Designing a nanobody against a SPOR domain-containing protein

A phenylalanine on a strand of the target, a SPOR domain-containing protein from Methylobacteriaceae, marks the site where the aromatic side chains of this nanobody gather. Every structure and binding outcome here is a computed prediction, with no measurement behind it.

Target sequence: MRLYGAGFLLPVFLLAAAGTSAAAPDSGLWIVAGSFRNPDYSNFQTEAVRKASAAVRRCGLAPFNDFSGKFGFAEGYDVVVVGPYRTRVEADAVLRRLKPCVPDAFLKPGRYLGE

Starting nanobody: QVQLVESGGALVQPGGSLRLSCAASGFTVSSANMRWYRQAPGKEREWVAAITANDGYITYEDSVKGRFTISRDDARNTVYLQMNSLKPEDTAVYYCAAIEVIDDGFYGFGDEDFHWGQGTQVTVSS

Co-folded model of the target and the binder:
Amino acid sequence: MRLYGAGFLLPVFLLAAAGTSAAAPDSGLWIVAGSFRNPDYSNFQTEAVRKASAAVRRCGLAPFNDFSGKFGFAEGYDVVVVGPYRTRVEADAVLRRLKPCVPDAFLKPGRYLGE
Amino acid sequence: QVQLVESGGALVQPGGSLRLSCAASGFTVSSANMRWYRQAPGKEREWVAAITANDGYITYEDSVKGRFTISRDDARNTVYLQMNSLKPEDTAVYYCAAIEVIDDGFYGFGDEDFHWGQGTQVTVSS
Repeated sequence: MRLYGAGFLLPVFLLAAAGTSAAAPDSGLWIVAGSFRNPDYSNFQTEAVRKASAAVRRCGLAPFNDFSGKFGFAEGYDVVVVGPYRTRVEADAVLRRLKPCVPDAFLKPGRYLGE
Repeated sequence: QVQLVESGGALVQPGGSLRLSCAASGFTVSSANMRWYRQAPGKEREWVAAITANDGYITYEDSVKGRFTISRDDARNTVYLQMNSLKPEDTAVYYCAAIEVIDDGFYGFGDEDFHWGQGTQVTVSS
């Protein structure tokens, strides 16, 4: 579930003081549903990543995995994420839905740089 | 050096109550995910309760919900597990765990990222 909203980047605004709502499209809230050390960023898929992804799907959410550094998180991890979300209210609701399946899940602001 | 020290385990009768304590040093409990686990003889260690670092979100395993309460005392750097209406199946060694927090609240979920206490024995028997 990728909510990286291209629609928020459009200058729908024509006007002055409220003319541009400059929401950075990459300043979203991510839910980290898996975080597993991979200090050399090897290409091996791990059982841990697959299990975390399956847990996310059991709660009806769509997982995505990549290297932690691509999100601006601490280097040297494989992460499984859900998001991003633009509001804390929405992110908290999704996190509450996910917690029964992935109790360690947490919110982290991030900017994803590789698709 | 991160340390977690559990205390408060005892022998109690069914229906009784206990409060477990987990005193932390080397980090601030409000900046970590704090968890209680338990391990009964011959069984895998299982999750019981958690309180998150960011928003203090509390979750419980279904079998303890309504009977156990996790809480955090930042001034004493201690996490508690209040256990009420204890049953024989609650008999276990109870472990406090902290998930190592790095870089603005990020943490790993791997075995090497968890810090564990030594455990405290809870026995529920008449």

Numbering runs sequentially along each chain and follows no antibody scheme. In the starting model, binder F106, Y107 and F109 in CDR3 lie against target F106. Both chains happen to have an F106 and a D104. Each candidate makes one substitution in the baseline, the best binder so far.

Problem. Binder F106 in CDR3 nestles among target F73, A74, Y77, V79, F106 and K108. Is F106->R enhancing, neutral or detrimental for predicted affinity?

Solution. Strongly detrimental. The candidate has no reliable pose, probably because a charged side chain suits this largely nonpolar pocket poorly.

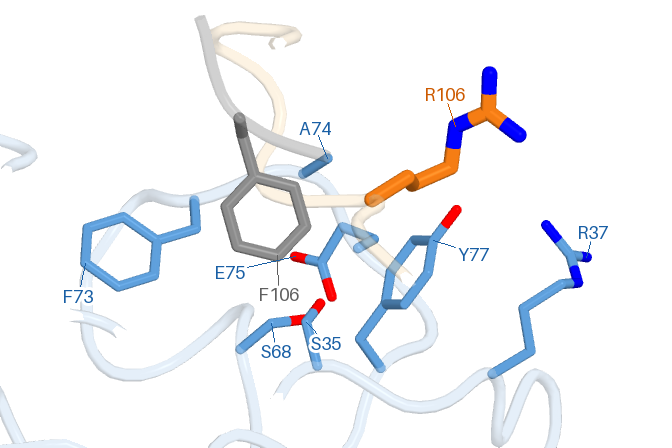
F106->R laid onto the earlier pose, with the old side chain gray, the new one orange and target residues, including F73, A74 and Y77, blue. Each close-up shows one of several predicted models, with close polar atoms joined by dashes; only those that persist from model to model count as bonds in the text.

Problem. Binder Y57 in CDR2 rests on target K99. Is the Y57->R candidate predicted to bind at least as well as the baseline?

Solution. No, it falls far short, and its placement becomes uncertain. A positive charge may be unwelcome beside target R96 and K99.

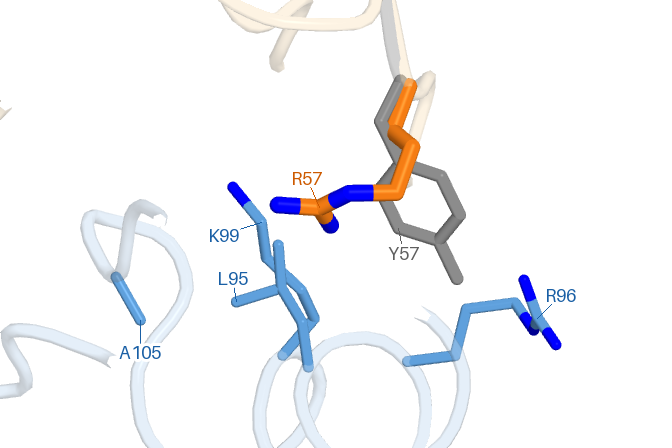
Y57->R laid onto the earlier pose, near target R96 and K99.

Problem. Binder T52 in CDR2 grazes target K99. Would you call T52->N a gain or a loss for binding?

Solution. A predicted gain, and N52 enters the baseline. The asparagine has no stable target contact in this model, so the contacts leave the gain unexplained.

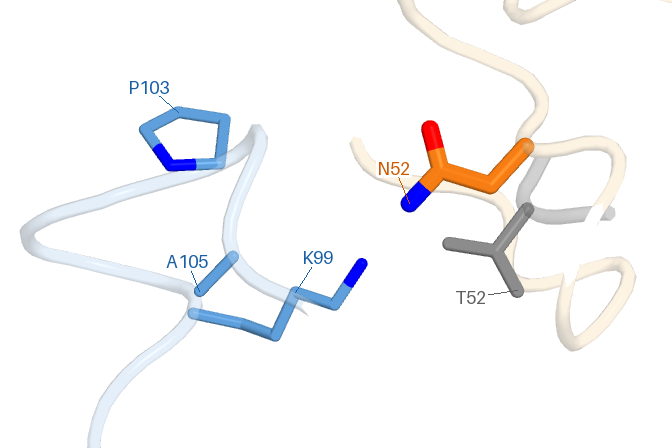
T52->N with target K99, P103 and A105.

Problem. Binder I102 in CDR3 leans on target Y77. Classify the effect of I102->F on modelled affinity.

Solution. Neutral, so I102 stays. The ring reaches target A74 as well as Y77. However, binder F106 loses touch with target K108, and binder D104 trades its backbone hydrogen bond to that lysine for simple packing. These changes may cancel.

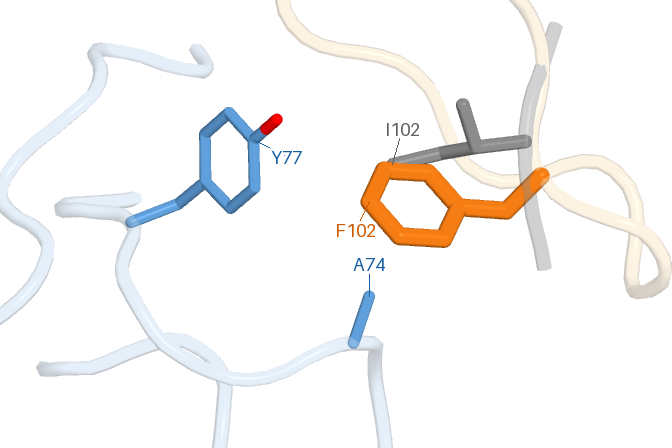
I102->F with target A74 and Y77.

Problem. Binder Y107 in CDR3 lies against target F106, makes a backbone hydrogen bond to target S35 and also bonds to the backbone of target D104. Does Y107->K clear the bar set by the baseline?

Solution. No, predicted binding is far worse, with no dependable pose. Lysine presumably cannot reproduce the combination of a flat ring and a hydrogen-bonding tip.

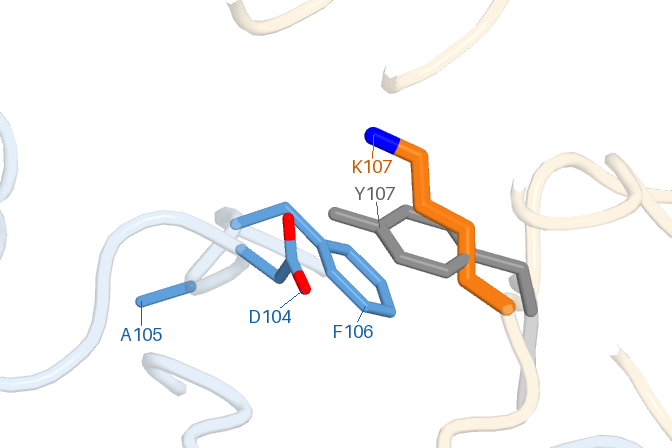
Y107->K with target D104, A105 and F106.

Problem. Binder N52 has no consistent partner on the target. Is N52->F a gain or a loss, in your view?

Solution. A loss, as modelled. The ring only brushes target K99, P103 and D104, and this fairly polar patch may offer too little burial for a large hydrophobic group.

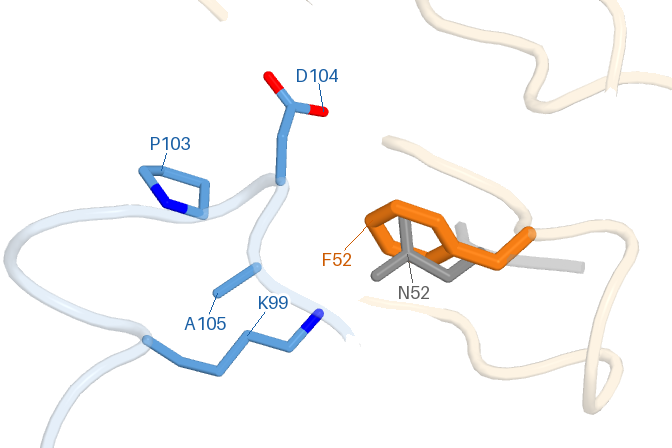
N52->F with target K99, P103 and D104.

Problem. Binder D103 in CDR3 lightly touches target A74 and K108. Is D103->L enhancing, neutral or detrimental?

Solution. Strongly detrimental to predicted binding. Leucine makes no lasting contact, and neighbouring binder D104 loses its backbone hydrogen bond to target K108. The aspartate may shape the loop or complement the lysine's charge.

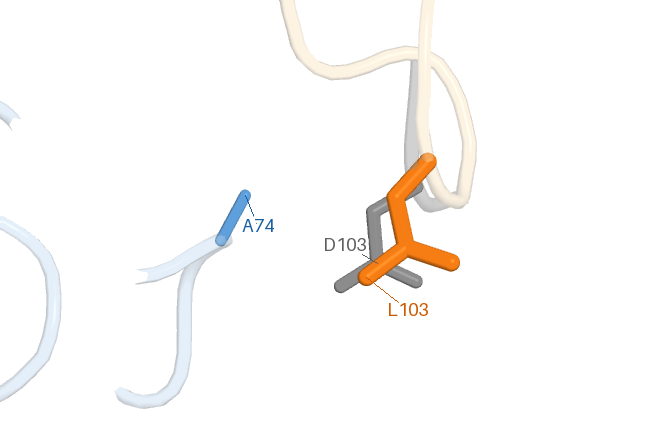
D103->L with target A74.

Problem. Binder I99 in CDR3 just reaches target D104. Is I99->V at least as good as the baseline?

Solution. No, it is predicted to fall short. Valine loses that contact, and the baseline's salt bridge between binder D113 and target R37 also disappears. The larger isoleucine may help brace CDR3.

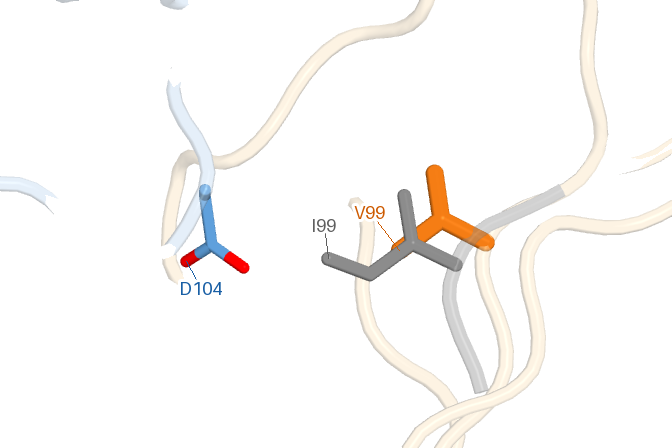
I99->V with target D104.

Problem. Binder G108 in CDR3 skims target S35 and Y77. Would you expect a gain or a loss from G108->E?

Solution. A large predicted loss, leaving no trustworthy pose. Between binder Y107 and F109 there may be little room for a side chain, or the loop may need glycine's backbone freedom.

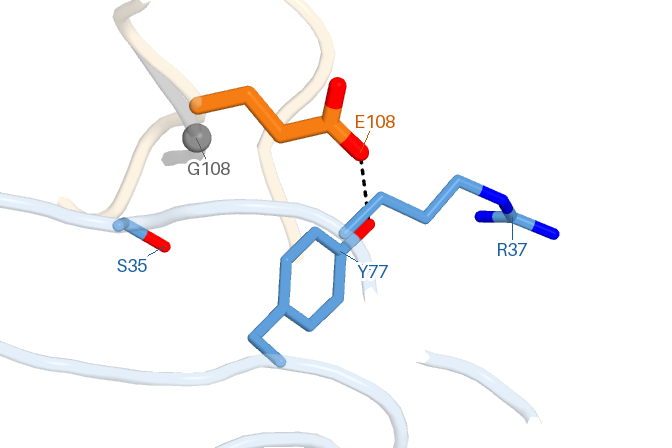
G108->E with target S35, R37 and Y77.

Problem. Binder N54 in CDR2 makes no regular contact with the target. Classify the effect of N54->H on predicted affinity.

Solution. Detrimental. Histidine likewise finds no partner, while binder I102 gains packing against target A74. These contacts do not explain the decline.

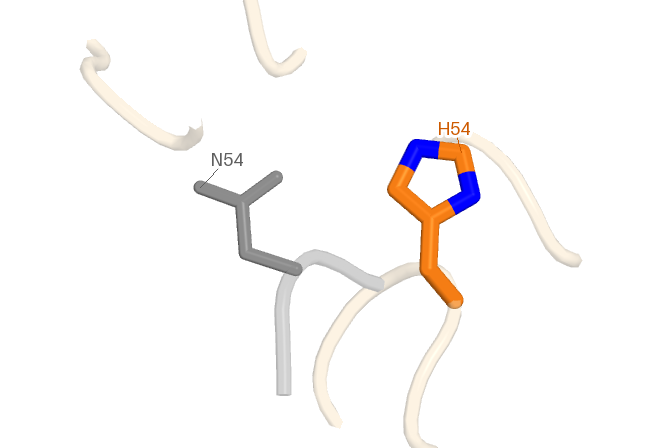
N54->H with the old binder laid onto the new pose and no target residue close enough to draw.

Problem. Binder F106 occupies the pocket around target F73, Y77 and F106. Does F106->D match or surpass the baseline?

Solution. No, its computed binding falls far short, without a credible pose. Aspartate probably leaves the pocket underfilled and is costly to remove from water.

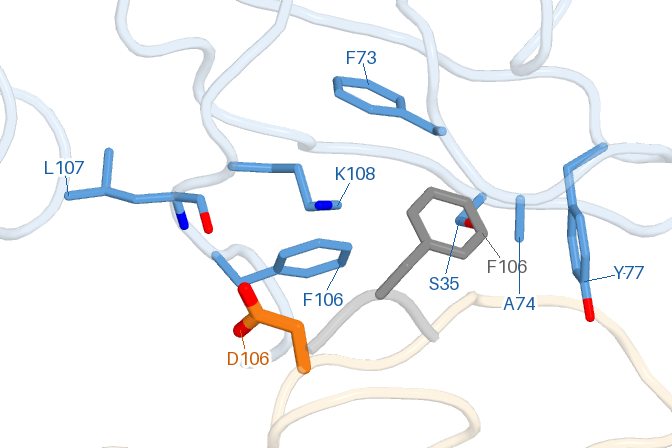
F106->D laid onto the earlier pose, near target F73, Y77, F106 and K108.

Problem. The same binder phenylalanine also meets target A74 and V79, and F106->Y adds only a hydroxyl to its ring. Is that a gain or a loss?

Solution. A large loss in the prediction, again with no settled pose. Aromatic character alone seems insufficient: the pocket may lack the space or the hydrogen-bond partner that a hydroxyl needs.

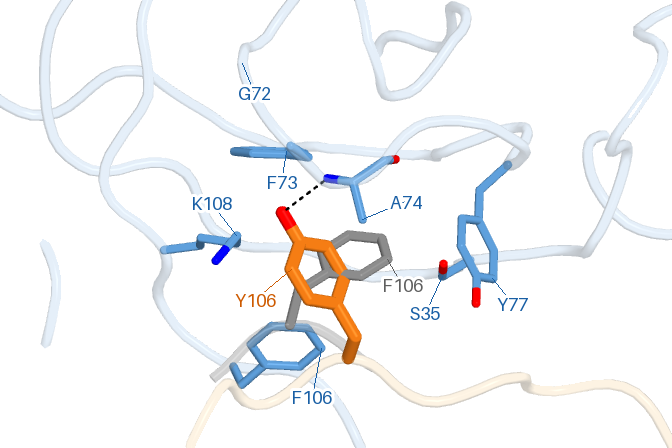
F106->Y with target F73, A74, Y77 and F106.

Problem. Binder Y57, initially against target K99, has no persistent target contact in the current baseline. Is Y57->N enhancing, neutral or detrimental?

Solution. Neutral for predicted affinity, so Y57 stays. Asparagine also sits free, and binder I102 picks up target A74. This suggests that the earlier arginine result owes more to the incoming side chain than to the missing ring, although the baselines differ.

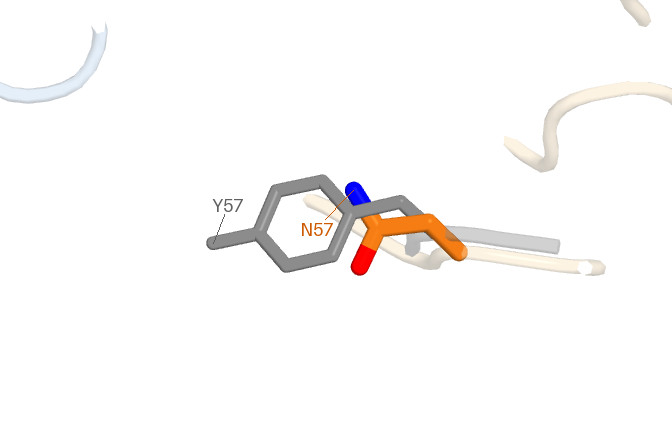
Y57->N with the old binder laid onto the new pose and no target residue within drawing range.

Problem. Binder D103 makes glancing contact with target A74 and K108. Does D103->Y hold up against the baseline?

Solution. No, it is predicted to be far worse. The pose shifts, and tyrosine merely grazes target G72, A74 and K108. Together with the leucine result, this suggests a preference for a small or acidic residue.

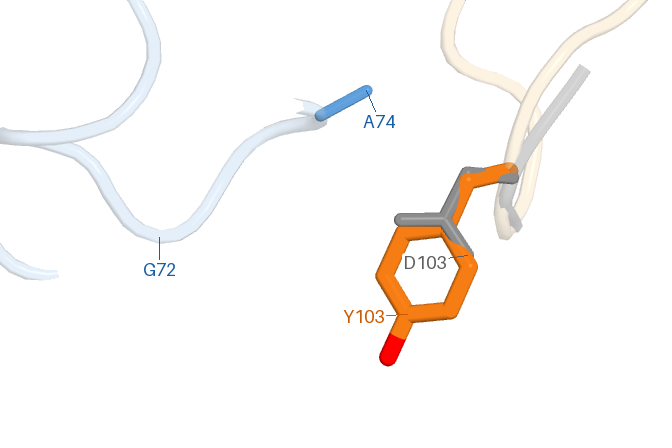
D103->Y with target G72 and A74.

Problem. Binder D104 in CDR3 forms a backbone hydrogen bond with target K108. Would you judge D104->Y a gain or a loss?

Solution. A large modelled loss, and the binder cannot be placed with confidence. A backbone bond can still depend on the side chain, and aspartate may favor the necessary loop shape while attracting the lysine.

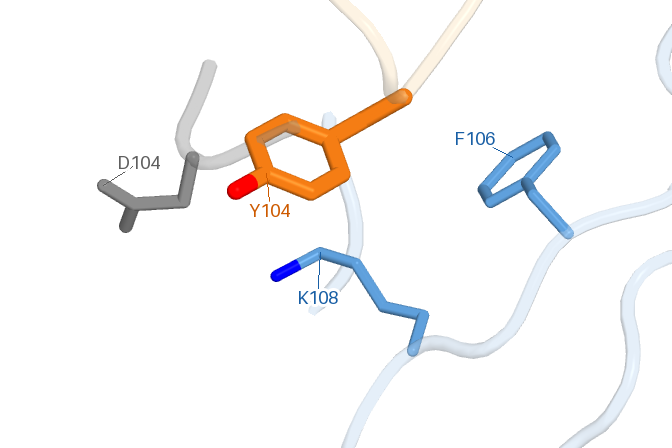
D104->Y laid onto the earlier pose, near target F106 and K108.

Problem. Binder D113 in CDR3 forms a salt bridge with target R37. Classify the effect of D113->S on computed affinity.

Solution. Strongly detrimental. Serine holds no target contact. Also gone are the salt bridge from binder R35 to target D104 and the backbone hydrogen bond from binder G110 to target S35. Binder W47 now meets target K99, and binder Y57 touches target R88 and hydrogen-bonds to target D92. Losing the charged anchor may let the interface settle less favorably.

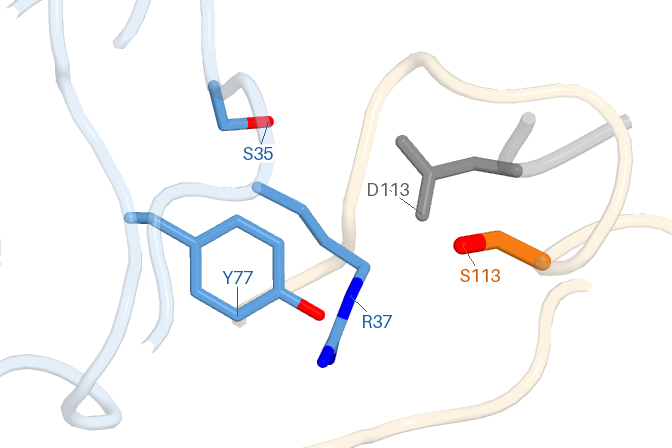
D113->S with target S35, R37 and Y77.

Problem. Binder E112 in CDR3 lies alongside target R37. Does E112->W reach the baseline's standard?

Solution. No, predicted binding falls far below it, and no convincing pose emerges. Tryptophan removes a negative charge beside the arginine and adds bulk, and either could be responsible.

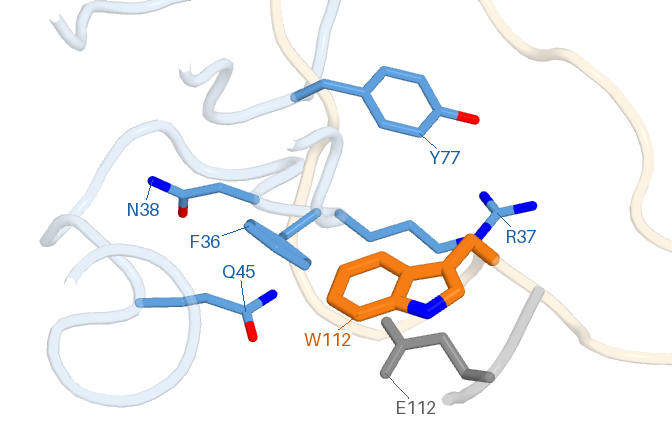
E112->W laid onto the earlier pose, near target F36, R37 and N38.

Problem. Binder R35 in CDR1 forms a salt bridge with target D104. Is R35->H a gain or a loss, in your view?

Solution. A large predicted gain, and H35 joins the baseline. Histidine hydrogen-bonds to target D104, as binder N33 now does too. Binder Y57 gains packing against target R96 and binder T59 against target K99, while binder I102 leaves target Y77 and binder F106 leaves target K108. The shorter side chain may let CDR1 and CDR2 sit more snugly, outweighing the lost salt bridge.

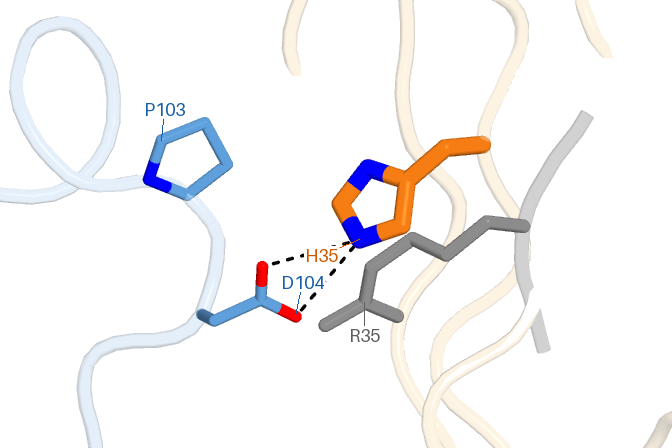
R35->H with target P103 and D104.

The best design overall carries T52->N and R35->H. It has a confidently modelled interface and is predicted to bind far better than the starting nanobody.

Final sequence: QVQLVESGGALVQPGGSLRLSCAASGFTVSSANMHWYRQAPGKEREWVAAINANDGYITYEDSVKGRFTISRDDARNTVYLQMNSLKPEDTAVYYCAAIEVIDDGFYGFGDEDFHWGQGTQVTVSS

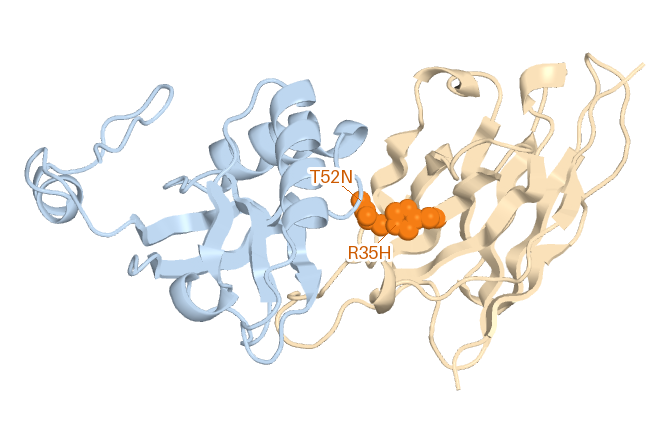
The final complex, with the target pale blue, the binder pale orange and the side chains from T52->N and R35->H as orange spheres.

Against this target, the predictions favor an aromatic CDR3 laid along the strands. Binder position 106 prefers phenylalanine in the pocket around target F73, Y77 and F106, and binder Y107 supplies both packing and hydrogen bonds, with glycine favored next to it at 108. Binder F109 and G110, neither tested by substitution, pair with the backbone of target S35, and the F109 ring covers the adjoining surface. Acidic residues are favored on both flanks: binder D103 and D104 near target K108, and binder E112 and D113 near target R37.

Around target D104, P103 and K99, the predictions favor modestly sized polar side chains. In the final model, binder N33 and H35 hydrogen-bond to the aspartate, and binder N52 now bonds to the lysine and the proline's backbone, with binder W47, Y57 and T59 packing nearby. In the binder, the models argue against arginine at 57, phenylalanine at 52, histidine at 54, trimming I99, adding a charge or even a hydroxyl at 106, and replacing the CDR3 acids that face the target's basic residues.